Engineer: The target is a glycoside hydrolase family 95-like protein from Cytophagales, possibly a single domain of it: MLLQSQLSDVHLLAALPAAWRTGHVSGLVARGGFVVDMDWRDGKLTKARVLSRTGAPLRLRTNQPVQVKDVAATTTTSQVYDQTQYVTSFPTKAGKTYEIVAQ

The starting nanobody, numbered sequentially along its chain, is: EVQLVESGGGQVETGGSLRLSCQASGSTSSIFLMAWFRQRPGKEREFVATILWRGDSTTYGSSVKGRFTISRDNAKSTVYLQMNSLKPEDTAVYYCYALSVYGGSWGQGTQVTVSS

The predicted pose of the binder on its target:
């Protein structure tokens, strides 16, 4: 998967089946030492929490803009097929949990 | 990639039990979670249950909570759905789903028919 192998992002809701329209998952281990909780409704992220176990910089990829509470983050956009994707980047501290809210 | 094969479907009377199995093959170490969905006659596919591939976090759809139990055996790359207290409205094709680094994968489905 060329696109996935070139991305070091944590892609929230990647490949979420349409049949799982509204839901919650907690404790999902992502690459880079992150543990993710997510809530979504009608196929769209509503909020997430990301625990940084190692303090590595985080690149979040989402299908909608997000705000990281209490953090100055940089957001860029890209087009993947006919969908706009947002990459929100910020440094993290080991052991800290970051709250992500969909805009 | 990950390939999924379901089994264990069949016909059972109201109040009965069935156990579904879904065996994964291929890049199974890359799996983040596995889940069961179902498609009832005339309805869209709907979420039933999910389990993380690491840890024991599980989540259930409201219509099956307390009656169905999802579990896994990582050594066999298999997820199970124990279905108890079955009702006619549980009649559906049940699909296994896996989320991995390669995206989502679906099984072919197994029919469950609950007769009244």
């Amino acid at each position: 998967m060329l696109l996935q192998s070139q991305l070091s992002d944590v892609h929230l809701l990647a490949a979420l089946p349409a049949a799982w329209r509204t839901g919650h998952v907690s404790g999902l281990v992502a690459r880079g030492g992150f543990v993710v909780d997510m809530d979504w409704r009608d196929g769209k992220l509503t909020k997430a929490r990301v625990l940084s176990r190692t303090g590595a910089p985080l690149r979040l990829r989402t299908n909608q803009p997000v705000q990281v509470k209490d953090v100055a983050a940089t957001t860029t956009t890209s087009q993947v097929y006919d969908q706009t994707q947002y990459v929100t980047s910020f440094p993290t501290k080991a052991g800290k949990t970051y709250e992500i809210v969909a805009q | 990639e990950v390939q999924l094969v379901e089994s264990g479907g069949g016909q059972v009377e109201t109040g009965g039990s069935l156990r579904l199995s879904c065996q994964a093959s291929g890049s199974t170490s890359s799996i983040f979670l596995m889940a069961w969905f179902r498609q009832r006659p005339g309805k869209e596919r709907e979420f039933v249950a999910t389990i993380l591939w690491r840890g024991d976090s599980t989540t259930y759809g409201s219509s099956v909570k307390g009656r169905f139990t999802i579990s896994r055996d990582n050594a066999k790359s298999t997820v199970y759905l124990q279905m108890n207290s079955l009702k006619p409205e549980d009649t559906a094709v049940y699909y296994c789903y896996a989320l991995s680094v390669y995206g989502g994968s679906w099984g072919q489905g197994t029919q469950v028919t609950v007769s009244s």

Analyst: All structures and binding outcomes here are computed, with no measured affinities behind them.

Engineer: What does G104I do in CDR3?

Analyst: The mutant is predicted to bind more weakly. G104 grazes target A15, and with isoleucine the nanobody cannot be placed reliably. A branched side chain may crowd this spot or restrict the loop.

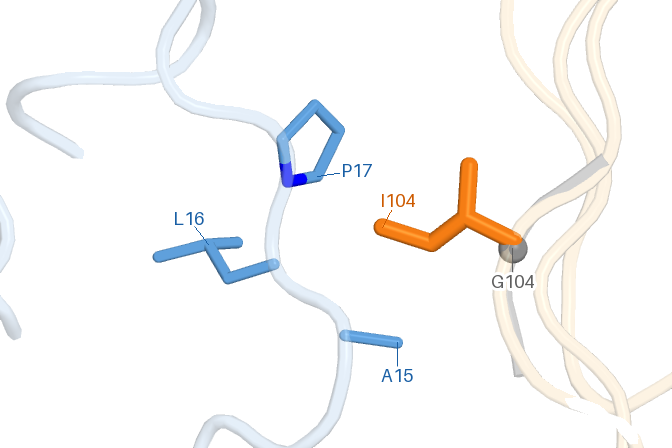
G104I overlaid on the parent pose near target A15, L16 and P17, with the old side chain gray, the new one orange and target residues blue. The close-ups each come from a single predicted structure, whose polar contacts are dashed; the description keeps to bonds found in a majority of the models.

Engineer: And F32E+L99D, in CDR1 and CDR3?

Analyst: It underperforms in silico. F32 lightly touches target L28 and V29, and L99 brushes target A14 and A15. The mutant has no dependable pose. Carboxylates probably suit these nonpolar neighbours poorly, though either replacement could be responsible.

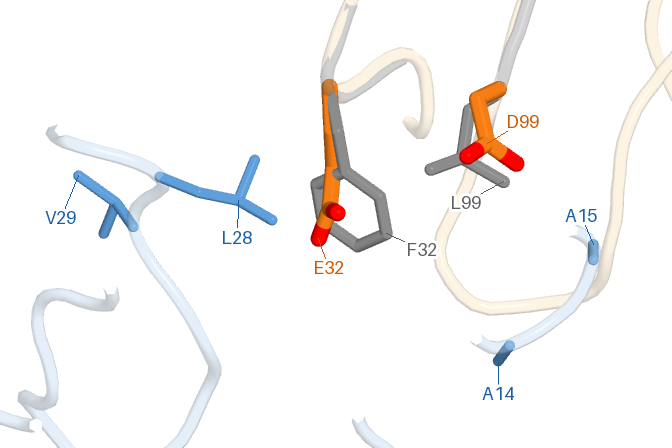
F32E+L99D on the parent pose, with target A14, A15, L28 and V29.

Engineer: What about F32L+S57G+L99M?

Analyst: The modelled interface deteriorates, and no convincing arrangement emerges. Positions 32 and 99 stay hydrophobic, while CDR2 loses the serine that skims target S26. Such light contacts don't explain the loss.

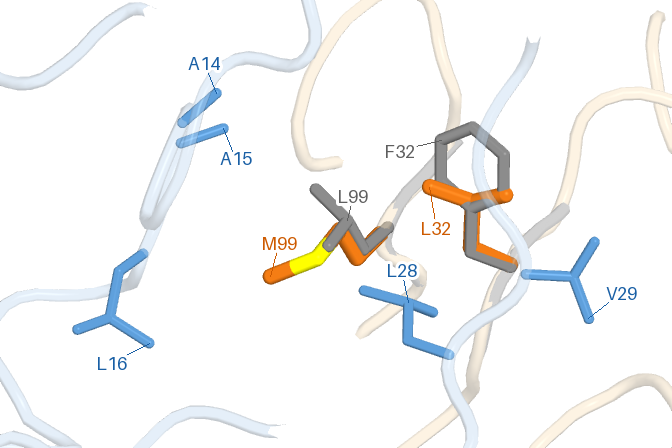
F32L+L99M on the parent pose, with target A14, A15, L16, L28 and V29.

Engineer: How does Y102W in CDR3 fare?

Analyst: Predicted binding is essentially unchanged. Y102 only grazes target M1, and tryptophan finds no lasting partner, so the larger ring seems to add nothing. The starting design remains the parent sequence.

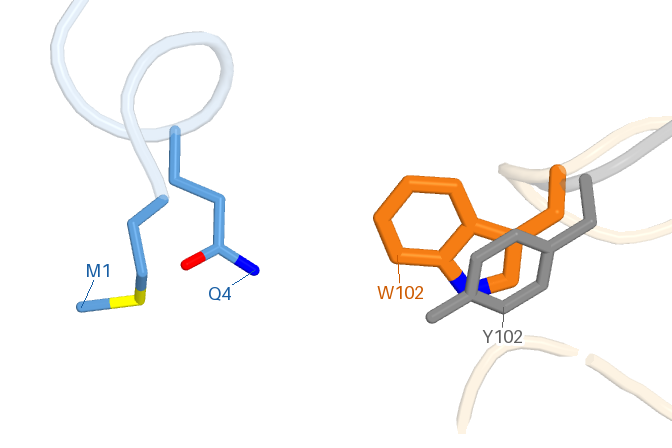
Y102W beside target M1 and Q4.

Engineer: What happens with L52Y in CDR2?

Analyst: This mutant is predicted to bind more tightly and becomes the parent sequence. Leucine rests against target G27 and L28, whereas tyrosine hydrogen-bonds to the backbone of target S26. Its long, rigid side chain probably delivers a hydroxyl to that strand, giving a directional anchor that leucine cannot.

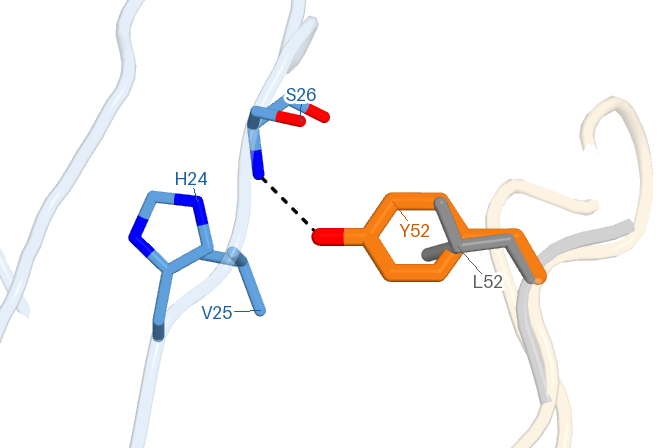
L52Y near target H24, V25 and S26, with the old binder laid onto the new pose.

Engineer: And T50W+V101W, in CDR2 and CDR3?

Analyst: The modelled interface deteriorates sharply. T50 lies against target W20, while V101 has no consistent partner. With both tryptophans, the pose becomes uncertain. There may be too little room beside W20, but position 101 could also be at fault.

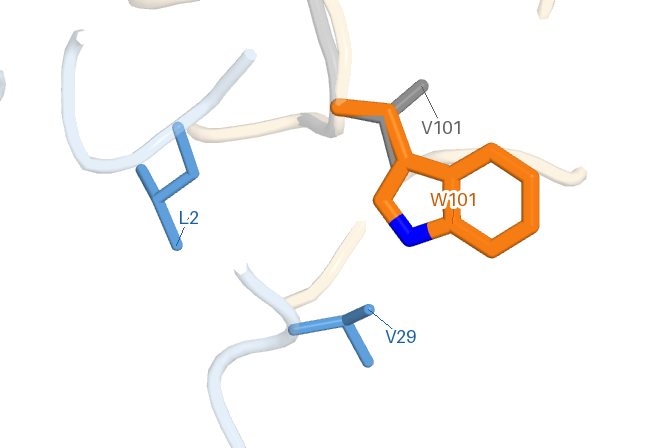
V101W on the parent pose, with target L2 and V29.

Engineer: What comes of T50M+Y97F+S100E?

Analyst: It outperforms the parent sequence in silico, and all three replacements carry forward. M50 keeps the contact with target W20, and its flexible side chain may fit the indole better. In CDR3, F97 stays against target P17 but gives up tyrosine's hydrogen bond to the target A15 backbone, so that bond appears dispensable. Neither serine nor glutamate at 100 engages the target steadily. No single replacement can take the credit.

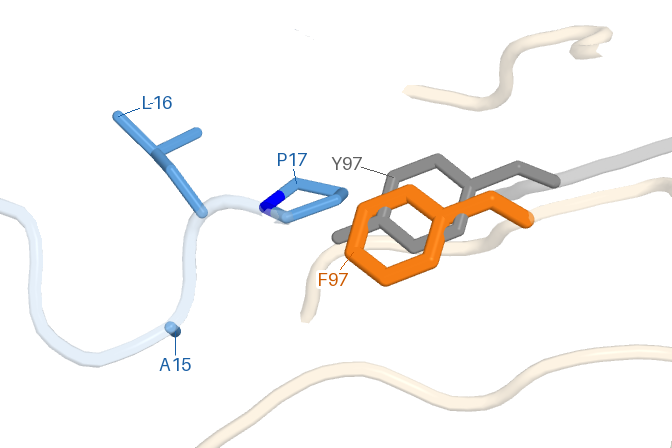
Y97F beside target A15, L16 and P17.

Engineer: What does F32Y do?

Analyst: The modelled interface holds about level, so F32 stays. Phenylalanine by now sits against target L28 and V29, and tyrosine retains only L28. The hydroxyl seems tolerated without offering anything to this nonpolar patch.

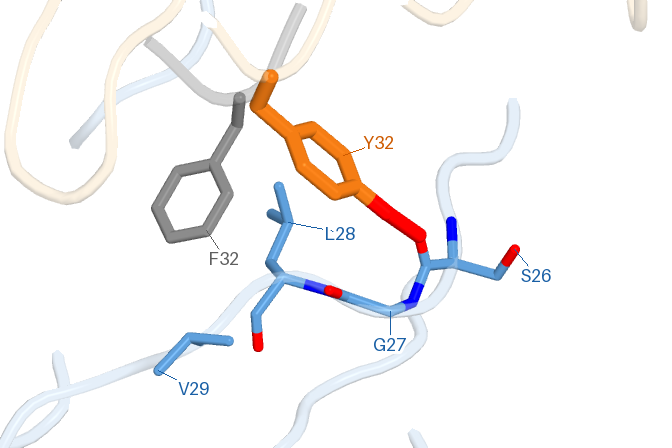
F32Y beside target S26, G27, L28 and V29.

Engineer: And Y52L+L99V?

Analyst: Predicted binding is much weaker, with no trustworthy pose. Leucine at 52 cannot make the side-chain hydrogen bond to target S26. L99 now nestles against target A15, L16 and L28, which the shorter valine may fail to reach. The earlier result at 52 suggests that the reversion contributes.

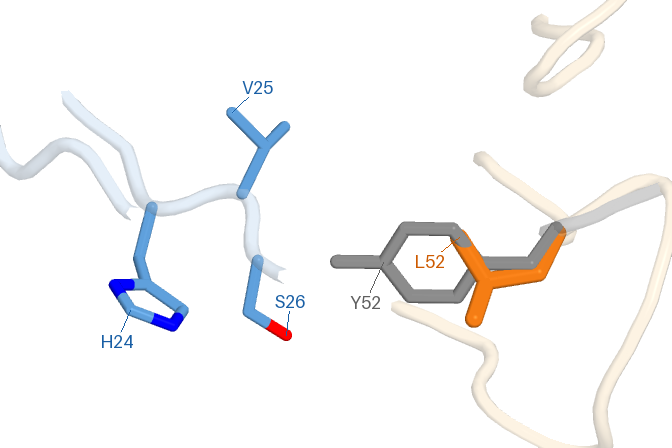
Y52L on the parent pose, with target H24, V25 and S26.

Engineer: How about F32L+F97Y+G104P?

Analyst: This combination underperforms in silico. Y97 recovers the hydrogen bond to target A15 and still meets P17, while proline, like glycine, just brushes A15. However, L32 only skims target L28 and V29. Binder L33 also loses target W20, and binder L99 loses target L28. The restored bond apparently cannot offset the looser packing.

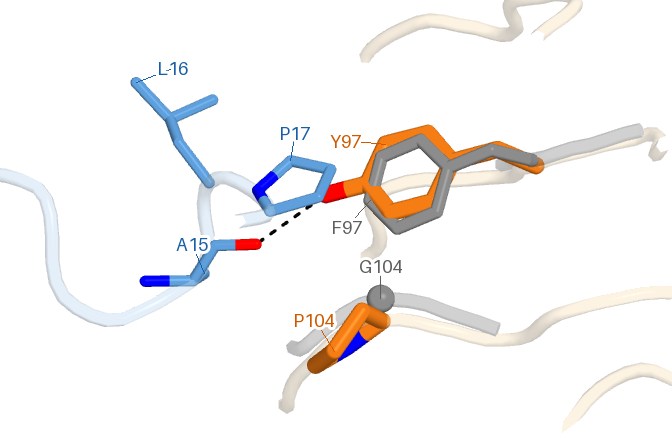
F97Y+G104P beside target A15, L16 and P17.

Engineer: What about F32L+Y52S?

Analyst: The mutant is predicted to bind far more weakly. L32 again makes only glancing contact with target L28 and V29. Serine has a hydroxyl but seems too short to keep the backbone bond, merely brushing target S26, G27 and L28. Elsewhere, binder L33, M50 and R54 gain contacts with target L28, V25 and V29 respectively, while binder L99 loses L28. New contacts need not mean a better fit.

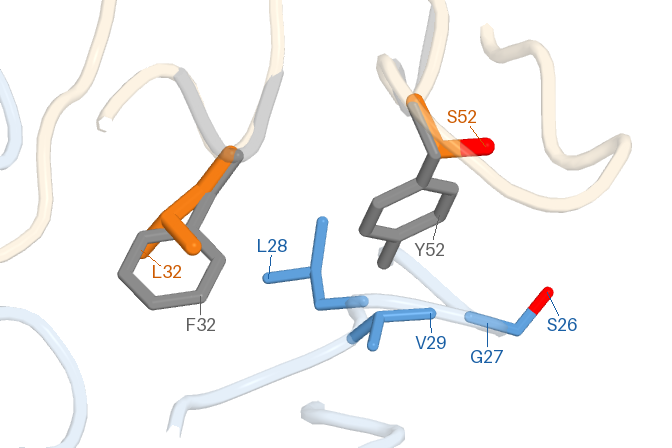
F32L+Y52S near target S26, G27, L28 and V29, with the old binder laid onto the new pose.

Engineer: What does L99K do alone?

Analyst: It underperforms badly in silico, and the nanobody finds no reliable position. Leucine fits against target A15, L16 and L28. Lysine brings a charge into that hydrophobic cluster, where shedding its water is probably costly. As the only replacement, it shows that position 99 matters in the model.

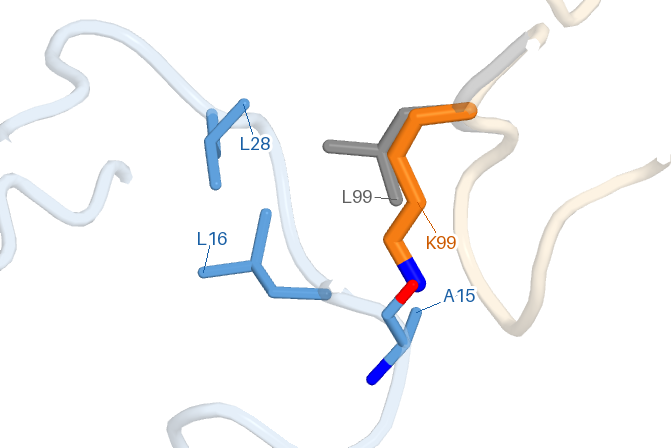
L99K on the parent pose, with target A15, L16 and L28.

Engineer: And F97V+L99W+Y102W, all in CDR3?

Analyst: The modelled interface deteriorates severely, leaving no credible pose. Valine removes the ring that lies on target P17, and tryptophan may overfill the space around L99. Y102 now leans on target R31, so the earlier neutral result for Y102W may no longer apply. These effects cannot be separated.

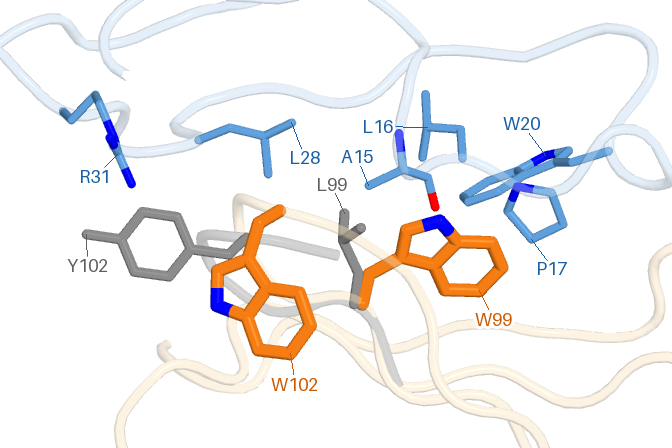
L99W+Y102W on the parent pose, with target A15, L16, P17, W20, L28 and R31.

Engineer: How does F32Y+M50Y+F97L fare?

Analyst: Binding is predicted to be much weaker, and the placement is unresolved. F32Y alone is neutral, which points toward the other replacements. A rigid tyrosine at 50 may crowd target W20, and leucine at 97 lacks a flat face for target P17.

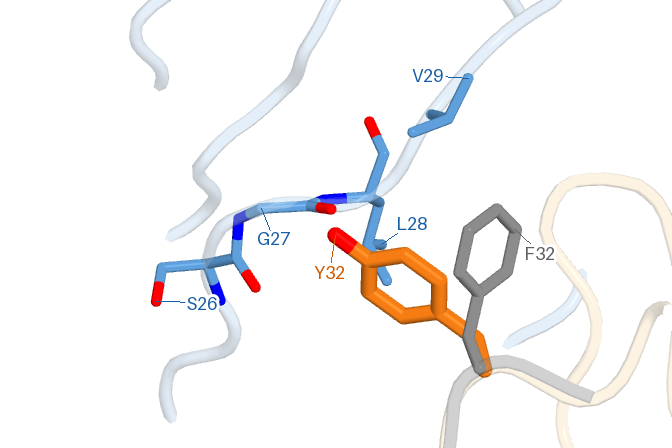
F32Y on the parent pose, with target S26, G27, L28 and V29.

Engineer: What about F32E+L33Y in CDR1?

Analyst: It underperforms by a wide margin in silico, without a dependable pose. Glutamate puts a charge where phenylalanine covers target L28 and V29, and tyrosine adds bulk where L33 meets target W20. Either could disrupt the fit.

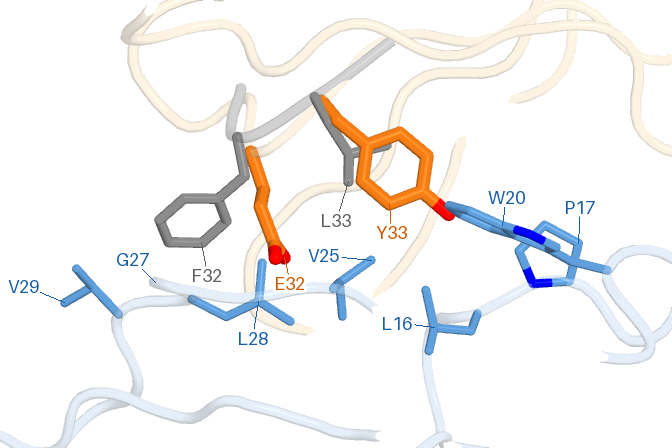
F32E+L33Y on the parent pose, with target L16, P17, W20, V25, G27, L28 and V29.

Engineer: And F32M+Y102F?

Analyst: The modelled interface improves, and both replacements are kept. M32 preserves the packing against target L28 and V29, perhaps adapting to them more easily than a ring. F102 only grazes target R31, where tyrosine sits more snugly, and binder L33 loses target W20. The contacts don't explain the gain or show which replacement drives it.

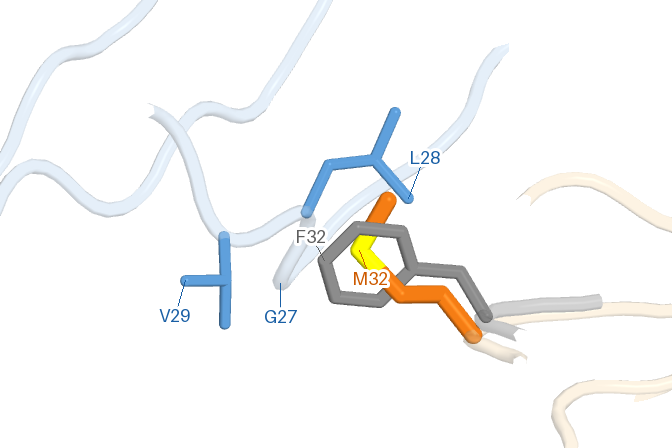
F32M beside target G27, L28 and V29.

Engineer: Which design comes out best overall?

Analyst: That last mutant, which is F32M+T50M+L52Y+Y97F+S100E+Y102F relative to the start. It is predicted to bind far more tightly than the starting nanobody, although confidence in its modelled interface is only moderate.

Its sequence is: EVQLVESGGGQVETGGSLRLSCQASGSTSSIMLMAWFRQRPGKEREFVAMIYWRGDSTTYGSSVKGRFTISRDNAKSTVYLQMNSLKPEDTAVYYCFALEVFGGSWGQGTQVTVSS

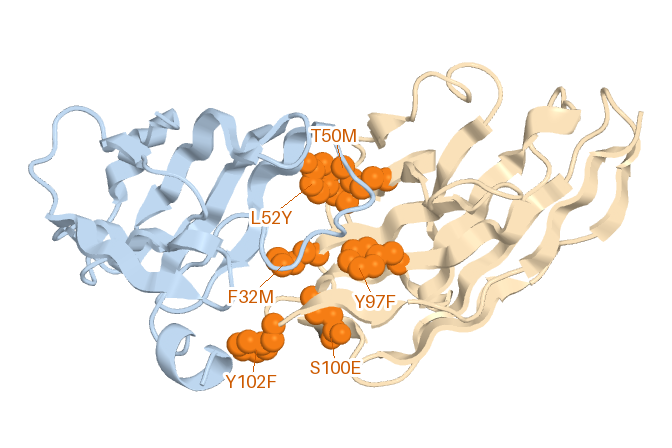
The final complex, with the target pale blue, the binder pale orange and side chains that differ from the start as orange spheres.

Engineer: So what does this target want from a binder?

Analyst: The predictions favor hydrophobic coverage of the target's loop residues A15, P17, A19 and W20 and strand residues L28 and V29, plus a hydrogen bond to its S26 backbone. Tyrosine at binder position 52 supplies that bond and is the only gain traced to a single replacement.

On the binder, they favor leucine at 99 against target A15 and L28, an aromatic ring at 97 against P17, and methionine at 50 against W20. Methionine or an aromatic residue at 32 covers target L28, with M32 and V101 also meeting V29. The binder's framework completes the surface: F37 contacts target P17, A19 and W20, R45 meets A19, F47 meets W20, and W106 meets P17. Those framework positions are never varied, so their tolerance is unknown.

The predictions argue most directly against lysine at 99, isoleucine at 104 and losing tyrosine at 52. More tentatively, because the evidence comes from combined replacements, they disfavor glutamate or leucine at 32, other departures from leucine at 99, large rings at 50 and aliphatic side chains at 97.